# Reading the interface between an antibody and a monooxygenase

The starting design was an antibody Fv directed at an antibiotic biosynthesis monooxygenase from Marinifilaceae.

Target sequence: MKDLQDYPKGSLTVMAYFKAVSVYKKDVERITKILVEKVKKTEKGNLIYEASWSVNEPDCIVFHEVFENSQAFETHKETAHFKQWGIETEGMCQPGGNIFVIENDKLF

Starting design: VH: QVQLVQSGAEVQKPGASVKVSCKASGYTFTNYYINWVRQATGQGLEWMGWMNADNGKTGYAQKFQGRVTLTRNTSISTAYMELTSLRSEDTAVYYCATNYYNGYIYSGKLQYWGQGTLVTVSS VL: DIQLTQSPSSLSASVGDSVTITCRASQGIKIGLAWYQQRPGKVPEVLIYAASKLQSGVPSRFSGSGSGTDFTLTISSLQPEDVATYYCQKYNSDPYTFGQGTRLEIK

Here is the predicted structure of the unmutated complex.
Amino acid sequence: MKDLQDYPKGSLTVMAYFKAVSVYKKDVERITKILVEKVKKTEKGNLIYEASWSVNEPDCIVFHEVFENSQAFETHKETAHFKQWGIETEGMCQPGGNIFVIENDKLF
Amino acid sequence: QVQLVQSGAEVQKPGASVKVSCKASGYTFTNYYINWVRQATGQGLEWMGWMNADNGKTGYAQKFQGRVTLTRNTSISTAYMELTSLRSEDTAVYYCATNYYNGYIYSGKLQYWGQGTLVTVSS
Amino acid sequence: DIQLTQSPSSLSASVGDSVTITCRASQGIKIGLAWYQQRPGKVPEVLIYAASKLQSGVPSRFSGSGSGTDFTLTISSLQPEDVATYYCQKYNSDPYTFGQGTRLEIK
């Protein structure tokens, strides 16, 4: 179920930010589109999976993800399509970045 | 200033076990896989397995499945390789080597290497 | 398991020559391949990763190309310090197999 109004108890929000190397920006976008499509099509435990370019930080790709529980997030990280994304984008992003994992106790 | 410092040389008899350590410094230990690679004298490089330093998951080459165990202690940034049921064919230099993975950004290259540990199995 | 076969097994060339070493995978591995140099008595060092990306600090006379099953390491304008054994390694999936190596000598 992909109802954005109601995150299940125990759900996870993941925010991740990485700076692409400028010359690879178009490649990162193309490769990430493939990832997003496969996640949405195949991962039942994923509720939201979005990628965007930041308007404030040049070349910063931002992922906004919501998983029904921590096991769904661990399953996501083990998928062939996520591992393939890592391999195909190797060297295309600056080292580092930020990954925030937030367990939800939803108020409304 | 990244360093991987391995434990010293070992001499073992057939049938025994060996445990080699690899202490990491100069980088965030849990953002890397630790790989173990061996090289017999005058021979090529042979990949043995990887271990995810963050969660302890492993993957082994089929040849070593059942004989090799890869572990770590994150509080002291140290990885270990234990090889059991040693044979003379296991005589080699054993390297630890790292590749980057923070859960999203991946690099498969083995960028940092330990100095190697000679394990000699006398028949 | 996917096998990697390097060619040639050894070669001898003169300073200033350009040499090519190939690595062939038994199945497609896309760009998940690295090249390593191991000088005599030293630990291996990565030269090329993702089939064609040059590792920081590696001289530009080293280059890599290929995708899928056929990969090439090229060393242009050989230098005396290039005496080494060169290995390819796949990392597209488990296992992270090395090729058998290519020994380069300068004559």
């Amino acid at each position: 179920m992909k109802d954005l109004q109601d995150y299940p108890k125990g759900s996870l929000t993941v925010m991740a930010y990485f700076k692409a190397v400028s010359v690879y920006k178009k490649d990162v976008e193309r490769i990430t589109k493939i990832l997003v499509e496969k996640v949405k099509k195949t991962e039942k435990g994923n509720l939201i999976y979005e990628a965007s370019w930041s308007v404030n930080e040049p070349d910063c790709i931002v992922f906004h993800e919501v998983f029904e529980n921590s096991q769904a997030f661990e399953t996501h990280k083990e998928t062939a399509h996520f591992k393939q994304w890592g391999i195909e984008t190797e060297g295309m992003c600056q080292p580092g970045g930020n990954i925030f994992v937030i367990e939800n106790d939803k108020l409304f | 200033q990244v360093q991987l410092v391995q434990s010293g040389a070992e001499v073992q008899k057939p049938g025994a076990s060996v445990k080699v350590s690899c202490k990491a410094s100069g980088y965030t230990f849990t953002n890397y896989y630790i790989n173990w690679v061996r090289q017999a004298t005058g021979q090529g490089l042979e990949w043995m397995g990887w271990m995810n330093a963050d969660n302890g998951k492993t993957g082994y080459a089929q040849k070593f499945q059942g004989r090799v165990t890869l572990t770590r202690n994150t509080s002291i940034s140290t990885a270990y390789m234990e090889l059991t049921s040693l044979r003379s064919e296991d005589t080699a230099v054993y390297y630890c080597a790292t590749n980057y993975y923070n859960g999203y950004i991946y690099s498969g290259k083995l960028q940092y290497w330990g100095q190697g540990t000679l394990v000699t199995v006398s028949s | 398991d996917i096998q990697l076969t390097q060619s040639p097994s050894s070669l001898s060339a003169s300073v200033g020559d350009s040499v090519t070493i190939t690595c062939r995978a038994s199945q497609g591995i896309k760009i998940g391949l690295a090249w390593y140099q191991q000088r005599p008595g030293k630990v291996p060092e990565v030269l090329i990763y993702a089939a064609s990306k040059l590792q920081s600090g590696v001289p530009s006379r080293f280059s890599g190309s290929g995708s899928g099953t056929d990969f090439t390491l090229t060393i242009s304008s050989l230098q005396p310090e290039d005496v080494a054994t060169y290995y390819c390694q796949k990392y597209n999936s488990d296992p992270y197999t090395f090729g058998q190596g290519t020994r380069l000598e300068i004559k």

Heavy-chain residues carry the prefix H:, light-chain residues L:, and target residues none. Numbering runs sequentially along each chain. All structures and binding effects were computed rather than measured.

CDR-H3 lay across the target's strands and helices. H:Y104 rested among A16, F18, F73, F82 and I99 and hydrogen-bonded to E65. H:I105 met F18 and C93, and H:Y106 covered G86 and I87. The loop residue E90 took hydrogen bonds from H:S107, L:Y91 and the backbone of H:G108, with L:Y49 alongside. H:K57 and L:K30 formed salt bridges with E78 and E88 respectively, while L:K53 reached Y24 and G91.

Each round mutated the parent sequence, meaning the best design up to that point, and was judged against it.

## Round 1: L:I31P

With L:I31P, predicted binding went up. In CDR-L1, the isoleucine had only grazed E88, whereas proline settled against the helical residue I87. A compact nonpolar ring suits such a neighbour and may also have steadied the loop. Although L:K53 lost its hydrogen bond to Y24, the mutation was carried forward.

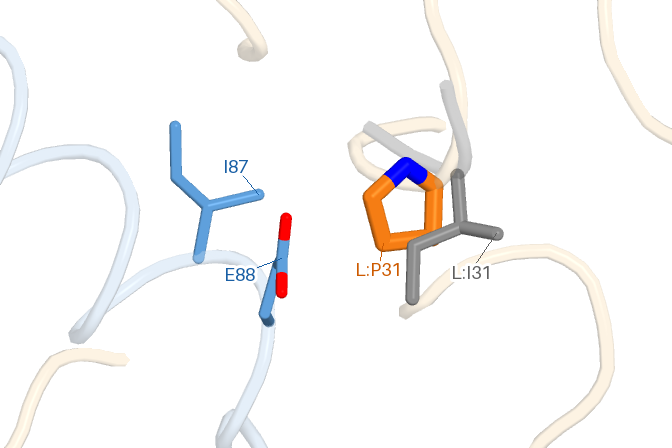
L:I31P beside I87 and E88, with the old side chain in gray, the new one in orange and target residues in blue. Only one of the repeated predictions is pictured each time, with dashes for its possible hydrogen bonds; the discussion ignores those that don't recur across predictions.

## Round 2: L:Y49L

In the L:Y49L variant, modelled recognition of the target was far poorer than in the parent sequence. This framework tyrosine had lain against E90 and G91, and with leucine the complex could not be placed reliably. A broad ring with a polar tip probably suited this acidic loop better than a branched aliphatic group. Tyrosine stayed.

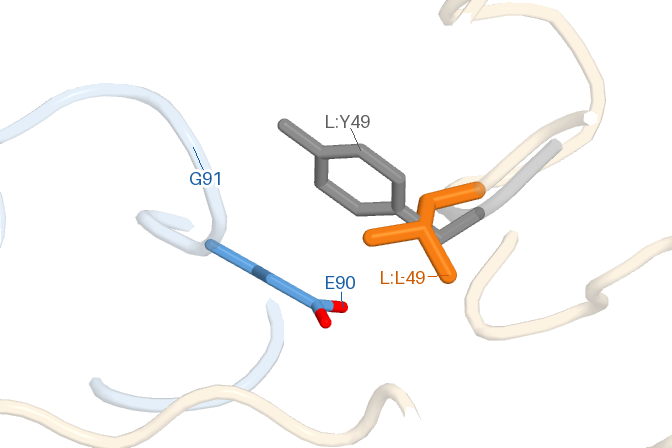
L:Y49L near E90 and G91, with the variant laid onto the parent's pose.

## Round 3: H:Y104R + L:P31V

When the binder took on H:Y104R + L:P31V, its engagement was expected to be impaired. Arginine turned the hydrogen bond with E65 into a salt bridge and reached F63 and W85, but gave up A16 and F73. Valine only brushed I87, while L:K30 gained contact with Q84. The largely aromatic pocket may prefer a ring even to a complementary charge, though either mutation could have caused the decline. Neither was kept.

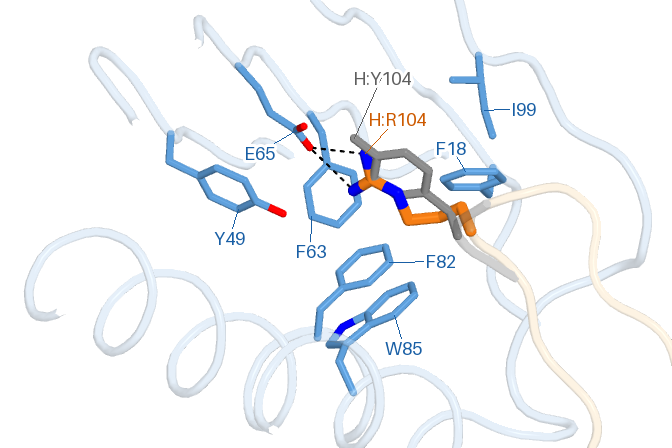
H:Y104R among target residues including F18, F63, E65, F82, W85 and I99.

## Round 4: L:P31I + L:Y91R

Predicted binding fell steeply with L:P31I + L:Y91R, and both were discarded. No dependable arrangement of the complex emerged. The reversion removed the proline beside I87, while arginine replaced a CDR-L3 tyrosine that both touched and hydrogen-bonded to E90. Since the starting design had accommodated isoleucine, suspicion fell more on arginine, although it was not tested alone.

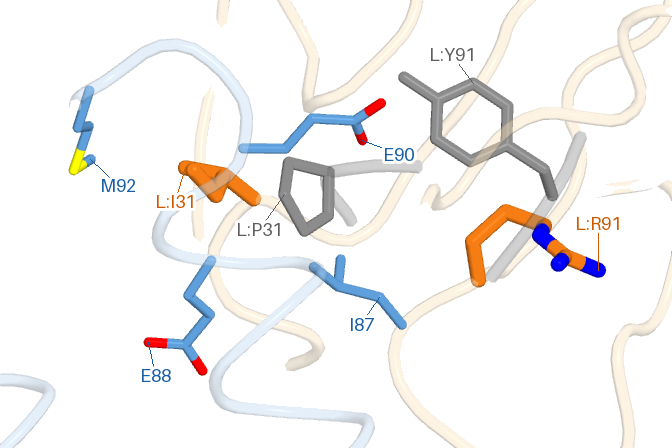
L:P31I + L:Y91R near I87, E88, E90 and M92.

## Round 5: H:I105V

The H:I105V variant was predicted to recognize the target less well than the parent sequence. Isoleucine had spanned F18, W85 and C93, but valine, one carbon shorter, reached only F18. The salt bridge between H:K57 and E78 also disappeared. The smaller side chain probably left this hydrophobic patch underfilled, and it was not adopted.

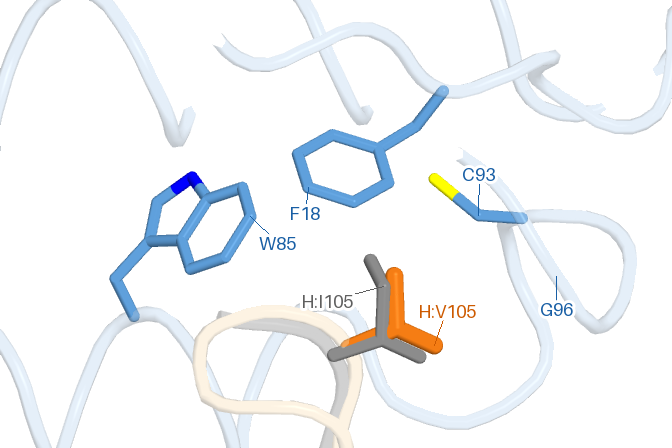
H:I105V beside F18, W85, C93 and G96.

## Round 6: H:G103L

With H:G103L in the binder, modelled engagement was severely impaired. This CDR-H3 glycine had made only glancing contact with K77 and F82, yet leucine left the complex without a credible pose. Glycine may have allowed a tight fit, or a backbone turn that positioned H:Y104, so it could matter while touching little. It remained in place.

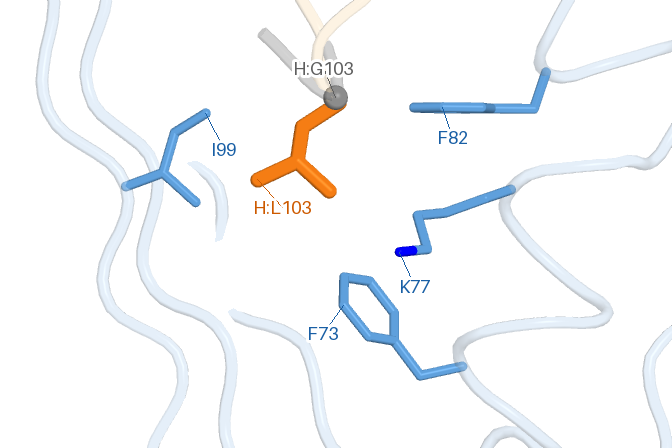
H:G103L near F73, K77, F82 and I99.

## Round 7: L:Y49K

What L:Y49K did to predicted binding was to lower it. Lysine formed a salt bridge with E90 but lost G91, and the binder shifted. H:Y33 gained a hydrogen bond to E78, and H:Y101 reached F82 and the backbone of K77. Meanwhile, H:K57 lost E78, and H:Y104 left A16 and F18. Charge pairing may explain why lysine cost less than leucine, but neither matched tyrosine, which was retained.

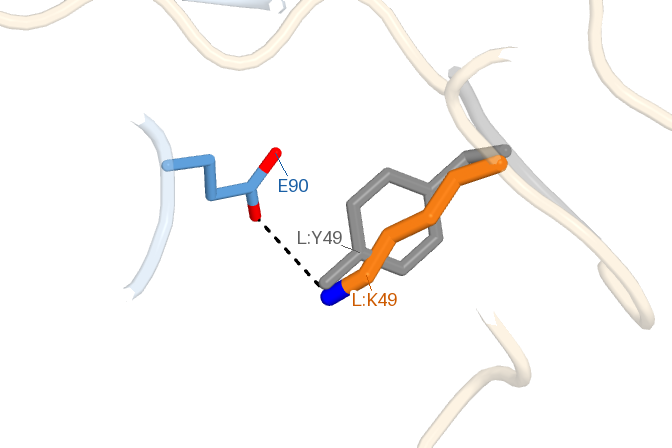
L:Y49K beside E90, with the old binder laid onto the new pose.

## Round 8: L:G32F

In the L:G32F variant, computed recognition was poorer than in the parent sequence. The CDR-L1 glycine had scarcely reached I87, whereas phenylalanine leaned on both I87 and E88. However, H:Y104 lost contact with F73. Added bulk at the rim may have disturbed the seating of CDR-H3, and the mutation was dropped.

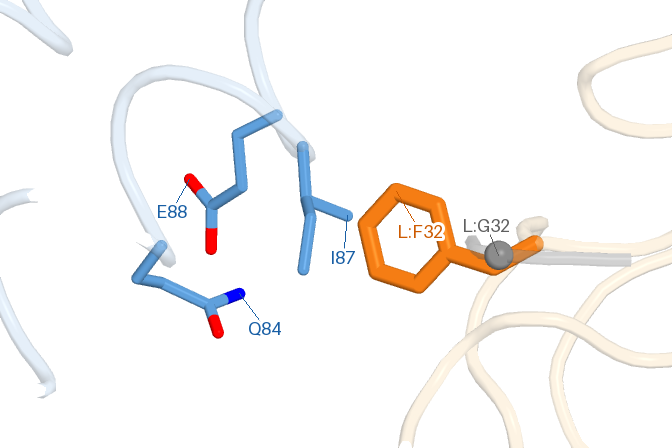
L:G32F near Q84, I87 and E88.

## Round 9: H:I105L + H:Y106S

Once the binder took on H:I105L + H:Y106S, its engagement was predicted to be greatly enhanced. Leucine preserved the contacts with F18, W85 and C93. Serine only skimmed G86 and E90, where tyrosine had pressed on G86 and I87. Elsewhere, L:N92 gained contact with I87, and H:Y104 lost A16.

Removing a large ring may have relieved crowding against the helix, or leucine's different branching may have fitted the patch better. The contacts did not settle which mutation mattered, and both entered the parent sequence.

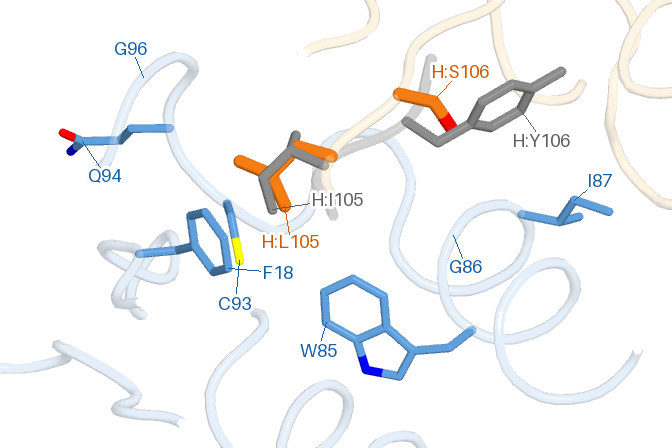
H:I105L + H:Y106S near target residues including F18, W85, G86, I87 and C93.

## Round 10: L:A50T

Predicted binding went down with L:A50T. In CDR-L2, alanine had been at the edge of contact with E90, and threonine added a hydrogen bond to it. H:Y104 also regained A16. These gains did not explain the result, though a glutamate already well supplied with partners may have had little use for another. Alanine was kept.

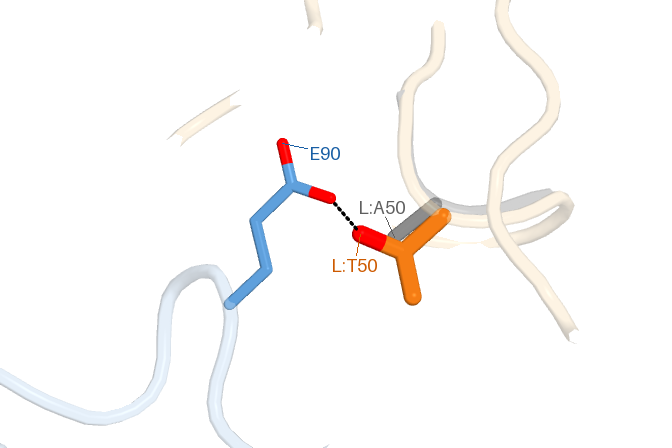
L:A50T beside E90.

## Round 11: H:S107N

The H:S107N variant showed far poorer modelled recognition than the parent sequence and was set aside. Serine had nestled against E90 and hydrogen-bonded to it, but with asparagine the binding position became uncertain. Asparagine can also donate hydrogen bonds, so the likely difficulty was the size and geometry of its amide.

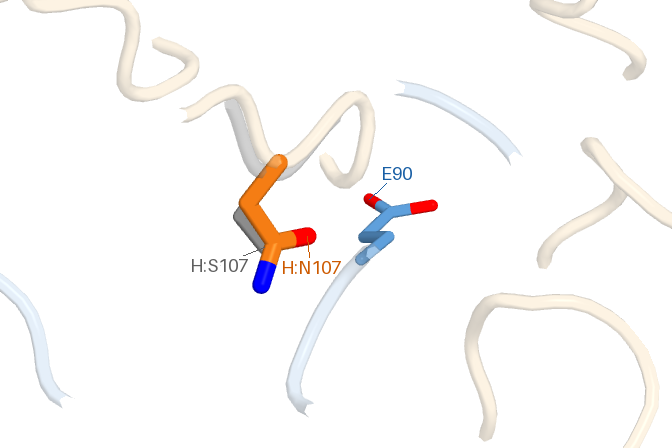
H:S107N beside E90.

## Round 12: H:Y104E

With H:Y104E, the binder's engagement was expected to be badly impaired, and no trustworthy pose was found. Tyrosine had sat among F18, F73, F82 and I99 while bonding to E65. Glutamate would bring a negative charge into these nonpolar surroundings, close to another acid. That plausibly explains why it fared worse than the earlier arginine-containing variant, which could pair with E65. Tyrosine stayed.

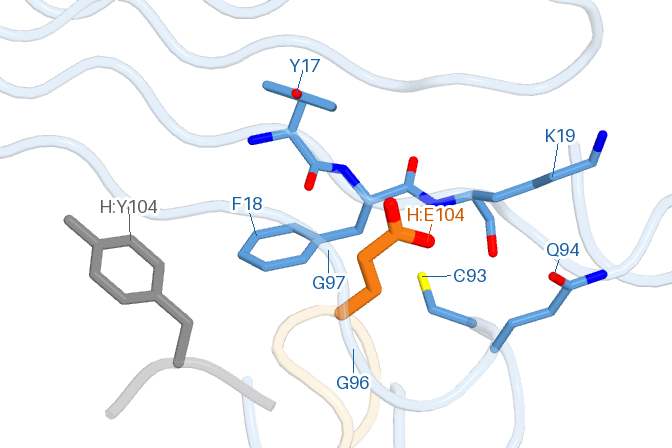
H:Y104E laid onto the parent's pose, with target residues including F18, C93, Q94 and G96.

## Round 13: H:G108D

H:G108D sent predicted binding sharply down and was not kept. Glycine had hydrogen-bonded to E90 through its backbone, and with aspartate the complex had no well-defined arrangement. A new side chain could have obstructed this close approach, and a carboxylate would also tend to repel E90.

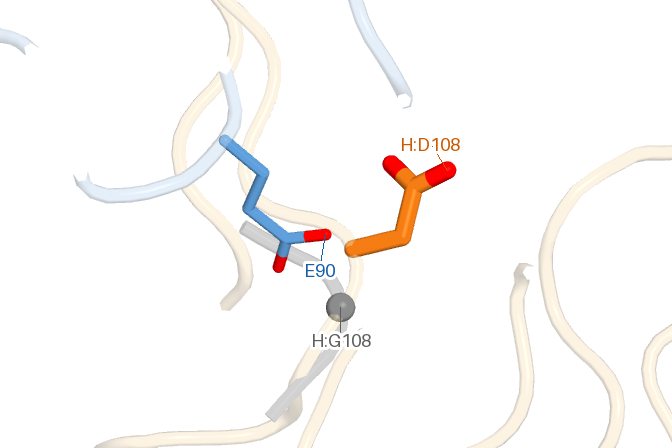
H:G108D beside E90.

## Round 14: H:L105P + L:Y96W

In the H:L105P + L:Y96W variant, computed recognition was much poorer than in the parent sequence, with no convincing placement of the binder. Leucine had covered F18, W85 and C93, and proline would shorten that reach and constrain CDR-H3. L:Y96 had made no consistent target contact, but tryptophan could have disturbed the neighbouring loops. The effects could not be separated, and both mutations were left behind.

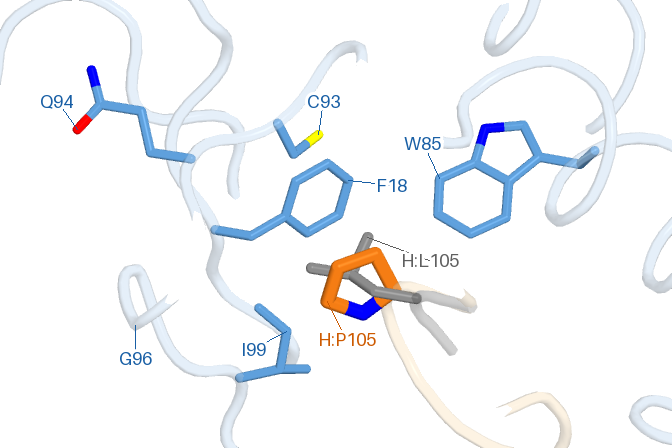
H:L105P among target residues including F18, W85, C93 and I99.

## Round 15: H:Y100H + H:G108P

When the binder took on H:Y100H + H:G108P, its predicted engagement was greatly impaired and its pose unresolved. H:Y100 had hydrogen-bonded to the backbone of G96, which the shorter histidine might not reach. Proline lacks the backbone NH with which glycine could donate to E90. Either change could have been responsible, and neither was carried forward.

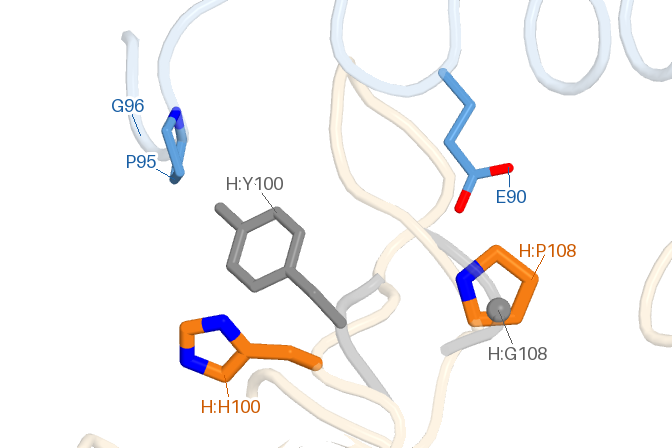
H:Y100H + H:G108P near E90, P95 and G96, with the variant laid onto the parent's pose.

## The final design

The best design came from round 9 and combined L:I31P + H:I105L + H:Y106S. Its predicted binding was far better than that of the starting design, and its interface was modelled with confidence.

Final design: VH: QVQLVQSGAEVQKPGASVKVSCKASGYTFTNYYINWVRQATGQGLEWMGWMNADNGKTGYAQKFQGRVTLTRNTSISTAYMELTSLRSEDTAVYYCATNYYNGYLSSGKLQYWGQGTLVTVSS VL: DIQLTQSPSSLSASVGDSVTITCRASQGIKPGLAWYQQRPGKVPEVLIYAASKLQSGVPSRFSGSGSGTDFTLTISSLQPEDVATYYCQKYNSDPYTFGQGTRLEIK

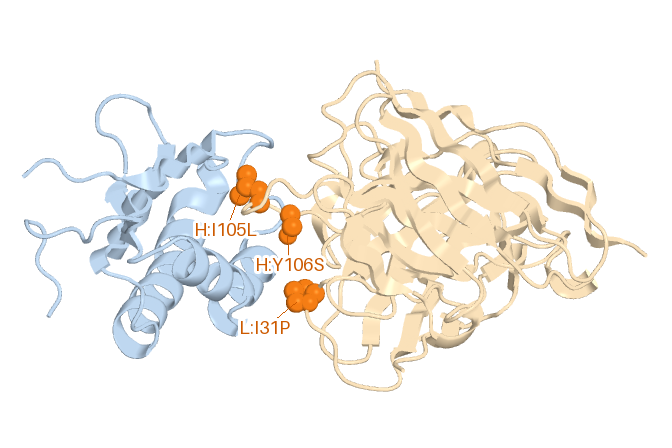
The whole final complex, with the target in pale blue, the binder in pale orange and the side chains that differ from the start as orange spheres.

## What the predictions favored

The predictions favored a close fit of CDR-H3 to the target's hydrophobic surface. H:Y104 supplied an aromatic ring for F18, F73, F82 and I99, and a hydroxyl for E65. Position H:105 called for an aliphatic side chain long enough to span F18, W85 and C93, with leucine doing best in combination with a small serine at H:106.

At E90, the preferred partners were the small hydroxyl side chain of H:S107, the unobstructed backbone of H:G108, and the tyrosines L:Y49 and L:Y91. Proline was favored at L:31, near I87. H:Y100 and H:N102 bonding to the backbone of G96, L:K53 at Y24 and G91, and L:N92 at I87 completed the modelled interface, although their individual contributions were not isolated.

The predictions argued against bulk at H:G103 and L:G32, a shorter side chain at H:105, a larger one at H:107, and acids facing E65 or E90. An extra salt bridge or hydrogen bond was not enough to improve predicted binding, which appeared to depend more on how well the loops fitted the target.